Client: My target is TsaE, a tRNA threonylcarbamoyladenosine biosynthesis protein from the Parcubacteria group, and my design is a 70-residue minibinder.

Target sequence: MPESITNNAGETKKLAAKISLTLKGGEVIGLIGDLGSGKTVFTQGLAAALGVTEIVNSPTFVLMKEYTINDPRSTIHGFIHVDAYRLNSADELDNIGLKEYLNGPDTVVVIEWADKVKDWLPAKTIIIEFNPGRGENQRRVNFQKII

Starting design: DLKKFEKRLKEILSPEEFKEFQEASKNKGDKRYSRNKRVAIIRKALDEGKLKLEDLLEFGDDIEEIVFNQ

In silico complex, binder last:
Amino acid sequence: MPESITNNAGETKKLAAKISLTLKGGEVIGLIGDLGSGKTVFTQGLAAALGVTEIVNSPTFVLMKEYTINDPRSTIHGFIHVDAYRLNSADELDNIGLKEYLNGPDTVVVIEWADKVKDWLPAKTIIIEFNPGRGENQRRVNFQKII
Amino acid sequence: DLKKFEKRLKEILSPEEFKEFQEASKNKGDKRYSRNKRVAIIRKALDEGKLKLEDLLEFGDDIEEIVFNQ
């Protein structure tokens, strides 16, 4: 599986921009890593590269935020940001209606703390794992698929 | 260094596609239109299997400048 090294927030956002080029709509991306590992920074970079113009912050207490991409040349028009940190079980994602967004072929769903909802994740979910690197700000970013 | 990714694109794109990419890169007018055109060319190459994720990671230092910020 590919691995990338990033040394700061800017490099993490640039990595997200590269990954955005592989997305067509309908993808689910699960982000795994400790607090402060770069998950939200990655999400911000990905959203910006896909054309989200609003400020992207972690949903936290509301669990999910929906953003619209108004670029008629893009195949992607919806960006859903989910934060599973506070969930006690994956069933809570069904209660907020997230499943209906997964059936949208023009929507990208990003789930922070995806390891907490692993059993709920669709087949072919893209998993991105953020681990410490050498030094304070370095991260090792690994890409894999479920199943 | 900025030319390494561009050389790779020249090898894998048709002459017409590469010319389009270079013309979009030189367009000083509407920068958003030019960026969208470059992005579309790269996405098509990825869709066709001509360009892989590993290429983006290997040559990544130049990608944001060449594709998104020119």

How does the design sit on the target?

Consultant: It is largely helical and has no reliably predicted position on TsaE. Every structure and outcome here is computed, and none comes from a binding measurement. Each mutant is compared with the parent sequence, meaning the best design so far.

Client: What does R43M+E64S do to the binder?

Consultant: It is predicted to bind worse, so the parent sequence stays. Methionine removes a positive charge from helix 3 and serine a negative one from helix 5. Neither design docks convincingly, so contacts cannot explain the difference.

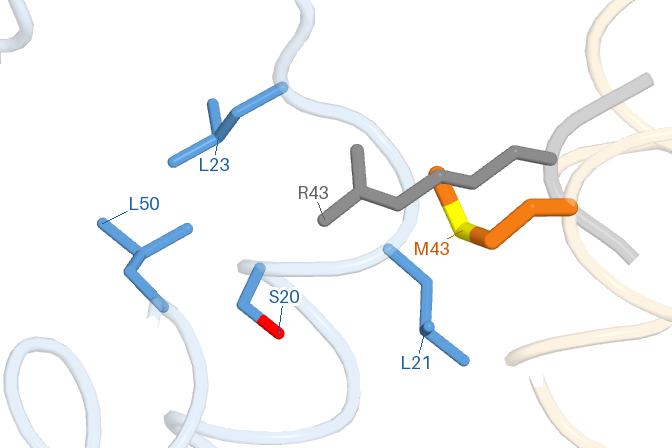
R43M near target Ser20, Leu21, Leu23 and Leu50, with the old side chain gray, the new one orange and target residues blue. Here and below, any dashes link polar atoms that lie close in one sampled model; some don't hold up in repeat predictions, and the text doesn't count them.

Client: And D47Q+G60Y?

Consultant: Predicted affinity falls, and both mutations are dropped. Glutamine neutralizes an acid in helix 3, while tyrosine puts a bulky ring in place of a flexible loop glycine. The binder's placement remains uncertain.

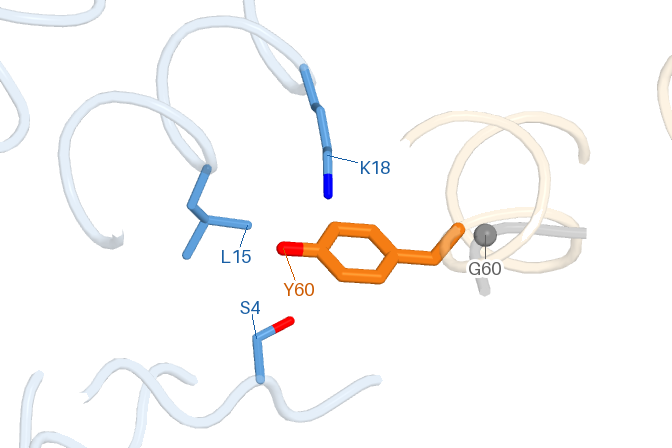
G60Y near target Ser4, Leu15 and Lys18, with the old binder overlaid on the new pose.

Client: How about N36E+L53Y?

Consultant: The modelled interaction gets weaker, so we keep the parent sequence. Helix 3 gains an acid and helix 4 an aromatic ring, but no dependable interface emerges.

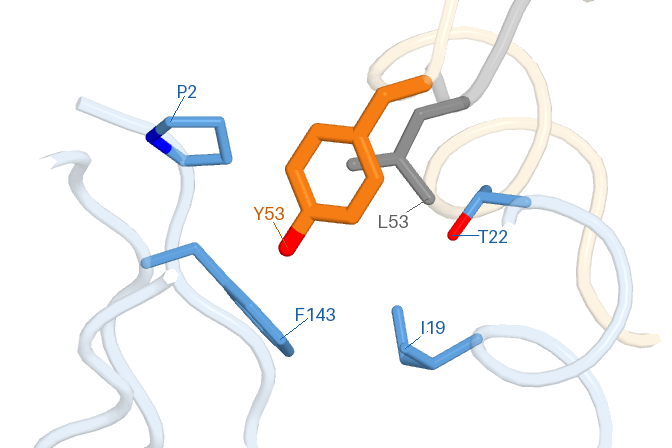
L53Y with target Pro2, Ile19, Thr22 and Phe143.

Client: What about N36Y+I42Y?

Consultant: This mutant is predicted to bind more weakly and is set aside. Tyrosines offer broad packing surfaces, yet adding these to helix 3 still leaves the binder without a settled site.

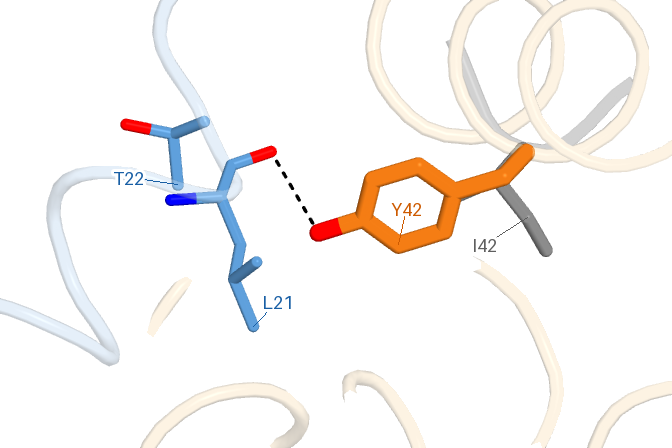
I42Y beside target Leu21 and Thr22, with the old binder superimposed on the new pose.

Client: What happens with R43D+L53P?

Consultant: The pair is predicted to be damaging and is not kept. Aspartate reverses a charge in helix 3. Proline lacks a backbone NH and may disturb helix 4, though the docking is too uncertain to establish a cause.

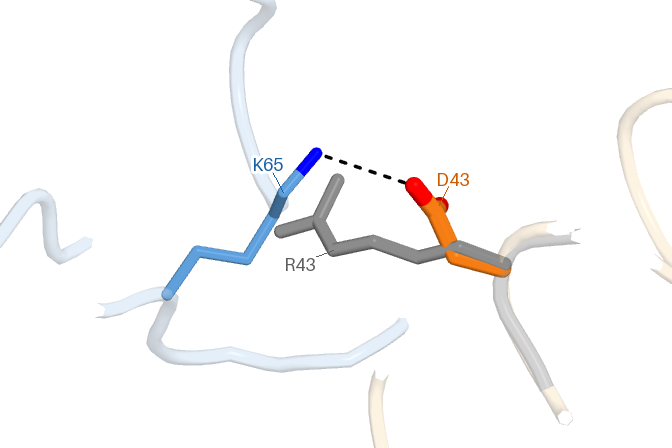
R43D near target Lys65, with the old binder overlaid on the new pose.

Client: And D47R+L57R?

Consultant: Predicted affinity drops, leaving the parent sequence in place. Arginines in helices 3 and 4 make the binder more positive without giving it a trustworthy pose.

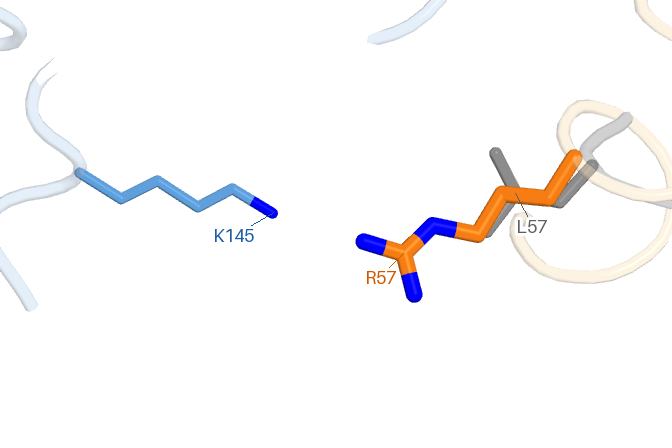
L57R near target Lys145, with the old binder aligned to the new pose.

Client: How does L56E+D61E fare?

Consultant: It is predicted to bind worse and is discarded. A hydrophobic side chain in helix 4 becomes charged, and an acid in helix 5 gets longer. There are no reliable contacts to interpret.

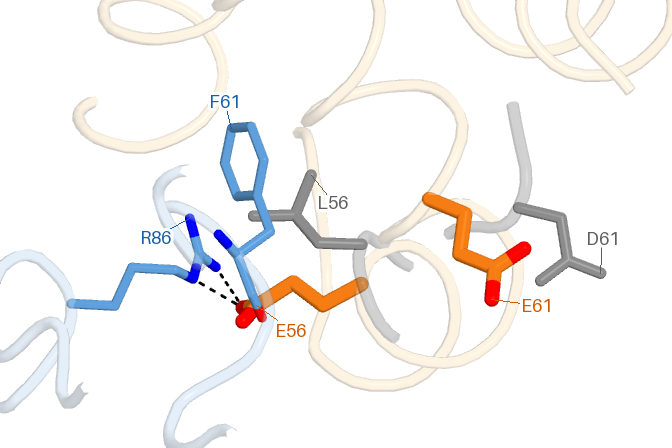
L56E+D61E near target Phe61 and Arg86, with the old binder overlaid on the new pose.

Client: What about L56Q+I63A?

Consultant: The modelled interaction weakens, so the starting design remains the parent sequence. Both mutations remove hydrophobic surface, from helices 4 and 5. That could affect folding or binding, but the unresolved docking cannot tell us which.

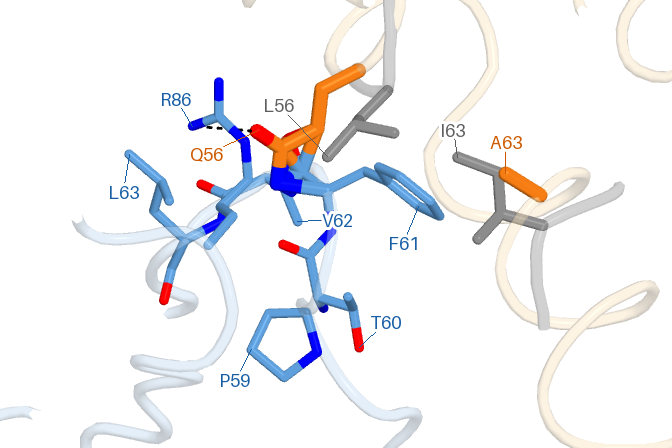
L56Q+I63A near target Pro59 through Leu63 and Arg86, with the old binder superimposed on the new pose.

Client: And L46V+E64I?

Consultant: This mutant is predicted to bind far more tightly and becomes the parent sequence. The binder now takes a defined position against a target helix. Its Val46, in helix 3, rests on target Thr22, and its Ile64, in helix 5, lies against target Lys14, Ala17 and Lys18.

Lysine has a hydrocarbon stretch below its charged tip, so those lysines and the alanine plausibly make a nonpolar bed for isoleucine. The smaller valine may fit more easily at Thr22. The mutations arrive together, so neither can take the credit alone.

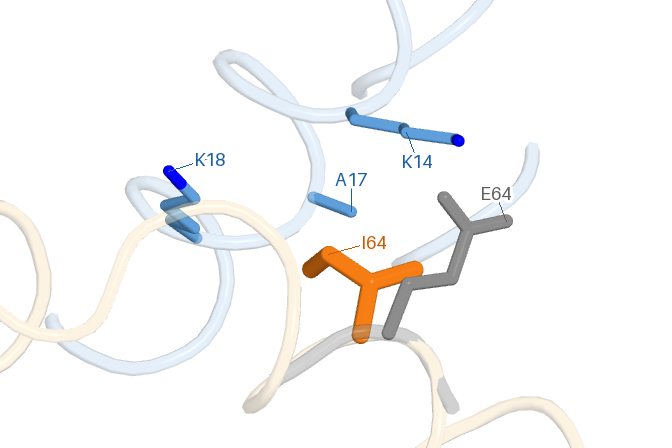
E64I with target Lys14, Ala17 and Lys18.

Client: What does N36S+K37E do?

Consultant: It is predicted to bind better, and both mutations carry forward. These helix 3 residues face a target loop. Binder Ser36 keeps the asparagine's hydrogen bond to target Asp71 but packs on Pro72 and Arg73 instead of Asp71, and it adds a hydrogen bond to the Arg73 backbone. Binder Lys37 lay against that arginine, like charge beside like, whereas Glu37 also forms a salt bridge with it.

Elsewhere, binder Tyr33 shifts from target Arg73 to Pro72, binder Arg35 gains a hydrogen bond to the target's Ala48 backbone, and binder Arg43 gains one to target Ser74. A closer fit and better matched charges are both plausible contributors.

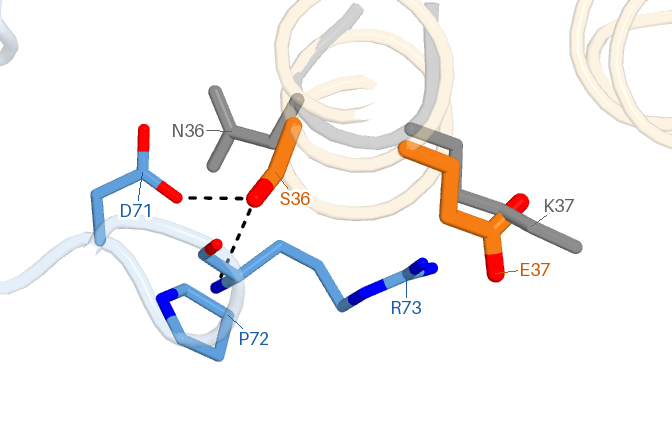
N36S+K37E with target Asp71, Pro72 and Arg73.

Client: How about V39I+I63V?

Consultant: Predicted affinity rises, making this the parent sequence. Both old side chains only grazed target Leu21. In helix 3, the binder's longer Ile39 now packs against that leucine, while in helix 5 its shorter Val63 settles on target Lys18.

Binder Gly60 loses a backbone hydrogen bond to target Lys18, and binder Asp61 stops packing on target Lys14. The improved hydrophobic fit presumably outweighs those losses.

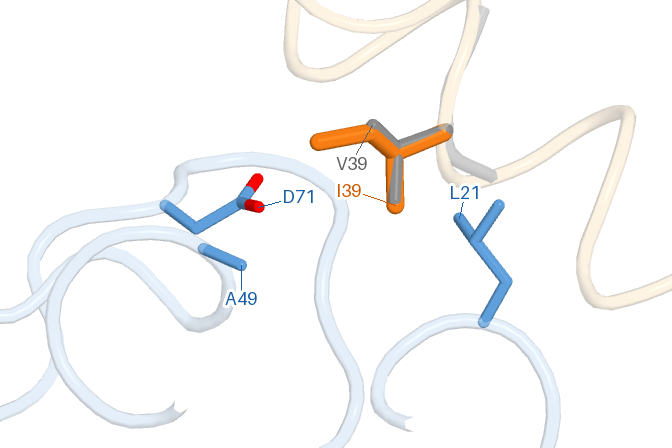
V39I with target Leu21, Ala49 and Asp71.

Client: And Q22M+I64E?

Consultant: The mutant is predicted to bind far worse and is dropped. Binder position 22, in helix 2, has no lasting target contact as either residue. Binder Glu64 still packs on target Lys14, as the isoleucine did, but binder Asp61 loses its salt bridge to that lysine, and binder Ser36 loses its bond to the target's Arg73 backbone.

That casts suspicion on position 64, without isolating it. An acid beside a lysine looks attractive, but this spot seems to favor nonpolar packing.

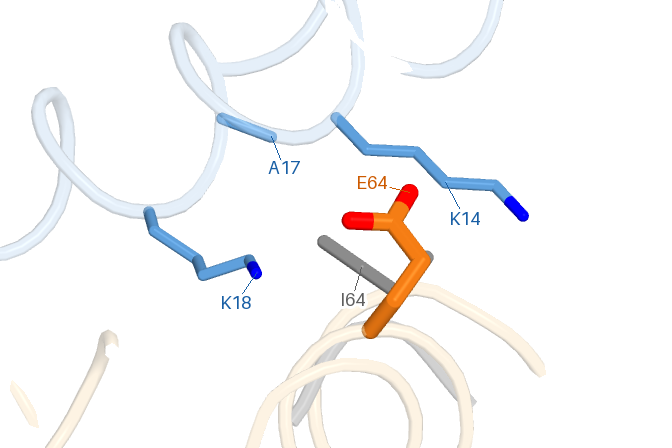
I64E with target Lys14, Ala17 and Lys18.

Client: What about R32A+E58K?

Consultant: The pair is predicted to be tolerated, with no clear gain, so the parent sequence stands. Binder Arg32, in helix 3, only brushes target Asn70, and alanine loses that touch. Position 58, in the binder's helix 4, stays clear of the target with either charge. Both appear peripheral.

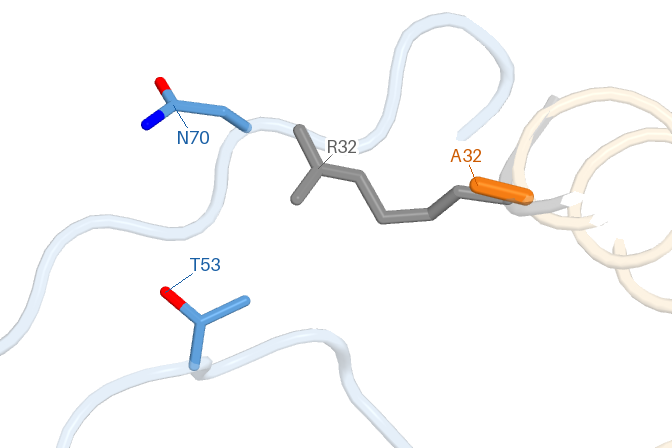
R32A near target Thr53 and Asn70.

Client: How does R8Y+N27D fare?

Consultant: Predicted affinity is essentially unchanged, and the pair is not adopted. Binder position 8 is in helix 1 and position 27 is in a loop. Neither holds a contact with TsaE before or after, which probably explains the indifference.

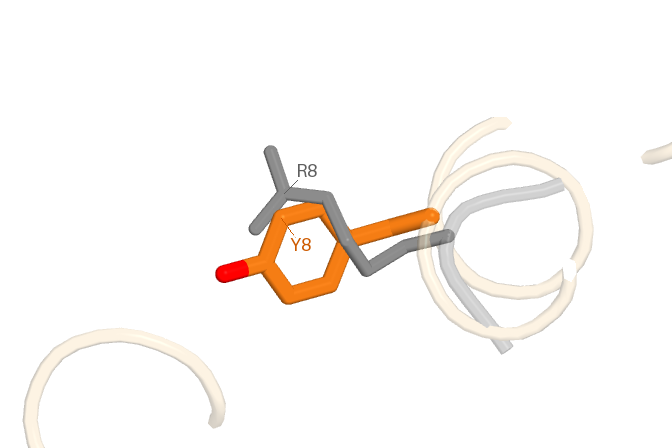
R8Y, with no target residue close enough to be drawn.

Client: What happens with E54M+D61Q?

Consultant: The modelled interaction gets much weaker, so we keep the parent sequence. In helix 4, binder Met54 packs on target Pro2, which the glutamate hardly reached. In helix 5, however, neutral Gln61 gives up the aspartate's salt bridge and only skims target Lys14.

Binder Tyr33 also leaves target Pro72, and binder Ser36 loses its packing and backbone hydrogen bond at target Arg73. The lost charge pair is a likely contributor, though the methionine could also be shifting the binder.

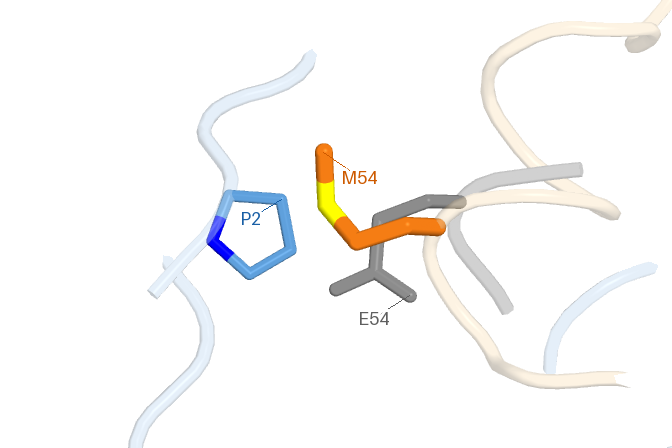
E54M beside target Pro2.

Client: And I64A+F68L?

Consultant: It is predicted to bind far more weakly and is discarded. Both helix 5 side chains shrink, although Ala64 still touches target Lys14. Binder Phe68 covered target Ala17, Leu21 and Ala49. Its leucine replacement keeps those alanines and reaches Lys14 and Ala48, but lets go of Leu21.

Binder Val67 moves onto target Ala17 and Ala49. At the target loop, the binder loses Tyr33's packing on Pro72, Ser36's bond to the Arg73 backbone and Glu37's salt bridge. The smaller side chains may let helix 5 reseat at the expense of helix 3.

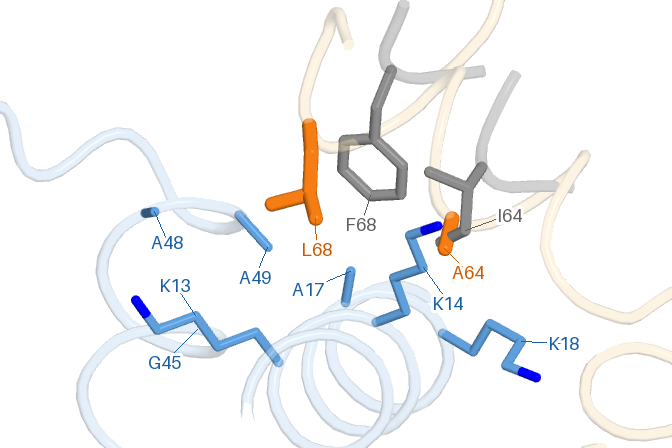
I64A+F68L with target Lys13, Lys14, Ala17, Lys18, Gly45, Ala48 and Ala49.

Client: How about V46L+I64L?

Consultant: Predicted affinity falls sharply, and neither mutation is kept. Binder Leu46 touches target Leu21 as well as Thr22, and binder Leu64 extends from target Lys14 to Ala17 and Lys18. Yet binder Arg43 loses its packing on target Leu21 and its hydrogen bond to Ser74, while binder Ser36 loses its bond to the target's Arg73 backbone.

Touching more residues does not guarantee a better fit. Valine and isoleucine branch closer to the backbone than leucine does, and that shape may matter at either position or both.

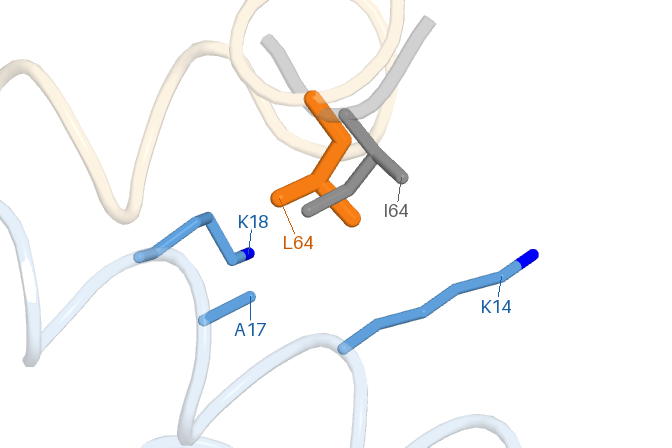
I64L with target Lys14, Ala17 and Lys18.

Client: What does R32D+E37N do?

Consultant: It is predicted to bind about as well, so the parent sequence is retained. Binder Asp32 loses the arginine's faint contact with target Asn70, and binder Asn37 replaces the salt bridge to target Arg73 with a hydrogen bond. A neutral polar partner thus seems adequate there.

Binder Tyr33's packing on target Pro72 and binder Ser36's bond to the Arg73 backbone also disappear. Losing those contacts is therefore unlikely to explain the large predicted drops in other mutants by itself.

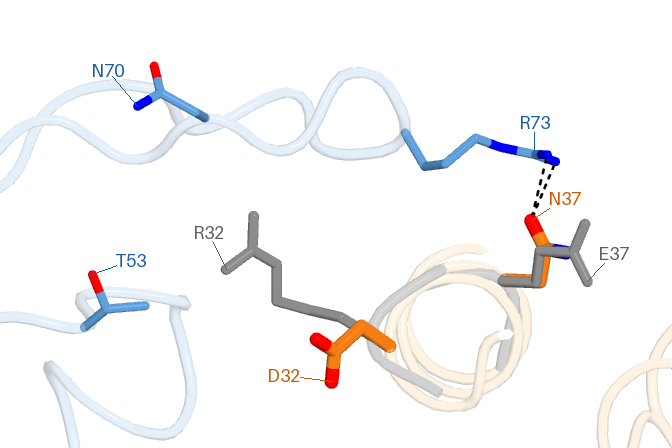
R32D+E37N with target Thr53, Asn70 and Arg73.

Client: And R35M+I64E?

Consultant: This pair is predicted to be severely damaging and is dropped. Binder Met35, in helix 3, cannot make the arginine's hydrogen bond to the target's Ala48 backbone and has no persistent contact. Binder Glu64 still lies on target Lys14. The binder's Tyr33 loses its packing on target Pro72, and its Ser36 and Arg43 lose their bonds to the Arg73 backbone and Ser74.

I64E accompanies a large predicted loss with either partner mutation, which strengthens the case against it and leaves the cost of R35M uncertain.

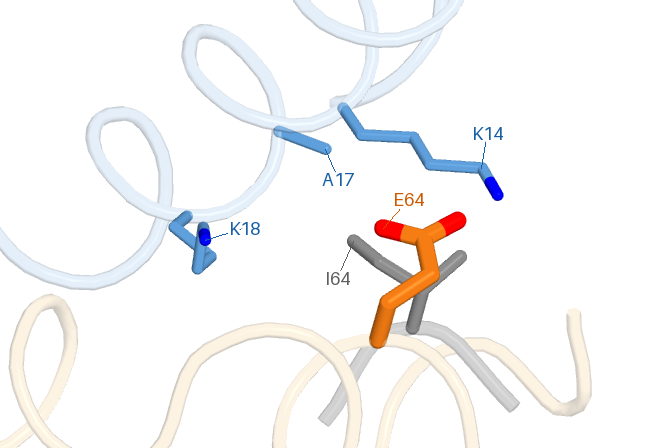
I64E beside target Lys14, Ala17 and Lys18.

Client: Which design comes out best overall?

Consultant: The one carrying N36S+K37E+V39I+L46V+I63V+E64I. It has a confidently modelled interface and is predicted to bind far better than the starting design.

Final sequence: DLKKFEKRLKEILSPEEFKEFQEASKNKGDKRYSRSERIAIIRKAVDEGKLKLEDLLEFGDDVIEIVFNQ

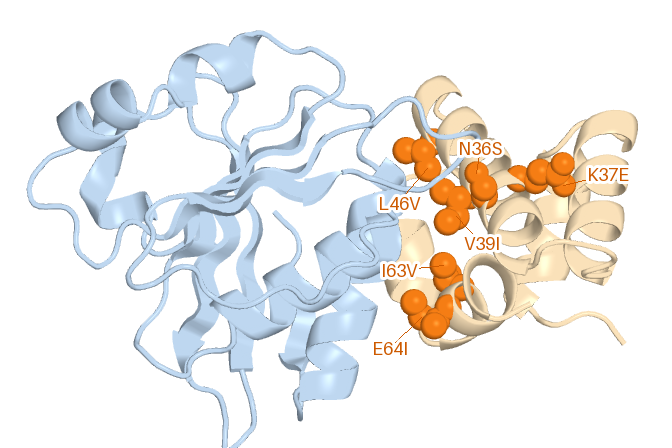
The final complex, with the target pale blue, the binder pale orange and side chains that differ from the start as orange spheres.

Client: So what does this target want from a binder?

Consultant: The predictions favor a closely fitted hydrophobic center. Target Leu21 is surrounded by binder Ile39, Ile42, Leu56, Val67, Phe68 and the stem of Arg43. Binder Val46 and Leu53 cover target Thr22, while binder Val63 and Ile64 lie on target Lys18 and Lys14. The favored combination has compact, branched side chains at 46, 63 and 64, isoleucine at 39 and an aromatic ring at 68.

Around that center, they favor polar partners. The target's loop from Asp71 to Ser74 suits a small hydrogen-bonding residue at binder position 36, an acid or amide at 37 and arginine at 43. Binder Arg35 reaches the target's Ala48 backbone, and binder Asp47 and Asp61 pair with target Lys24 and Lys14. Binder positions 8, 27, 32 and 58 appear permissive.

They argue against glutamate at binder position 64, leucines at both 46 and 64, shrinking 64 and 68 together, and trading the salt bridge at 61 for packing at 54. Because every mutation comes paired with another, preferences at individual positions remain inferences.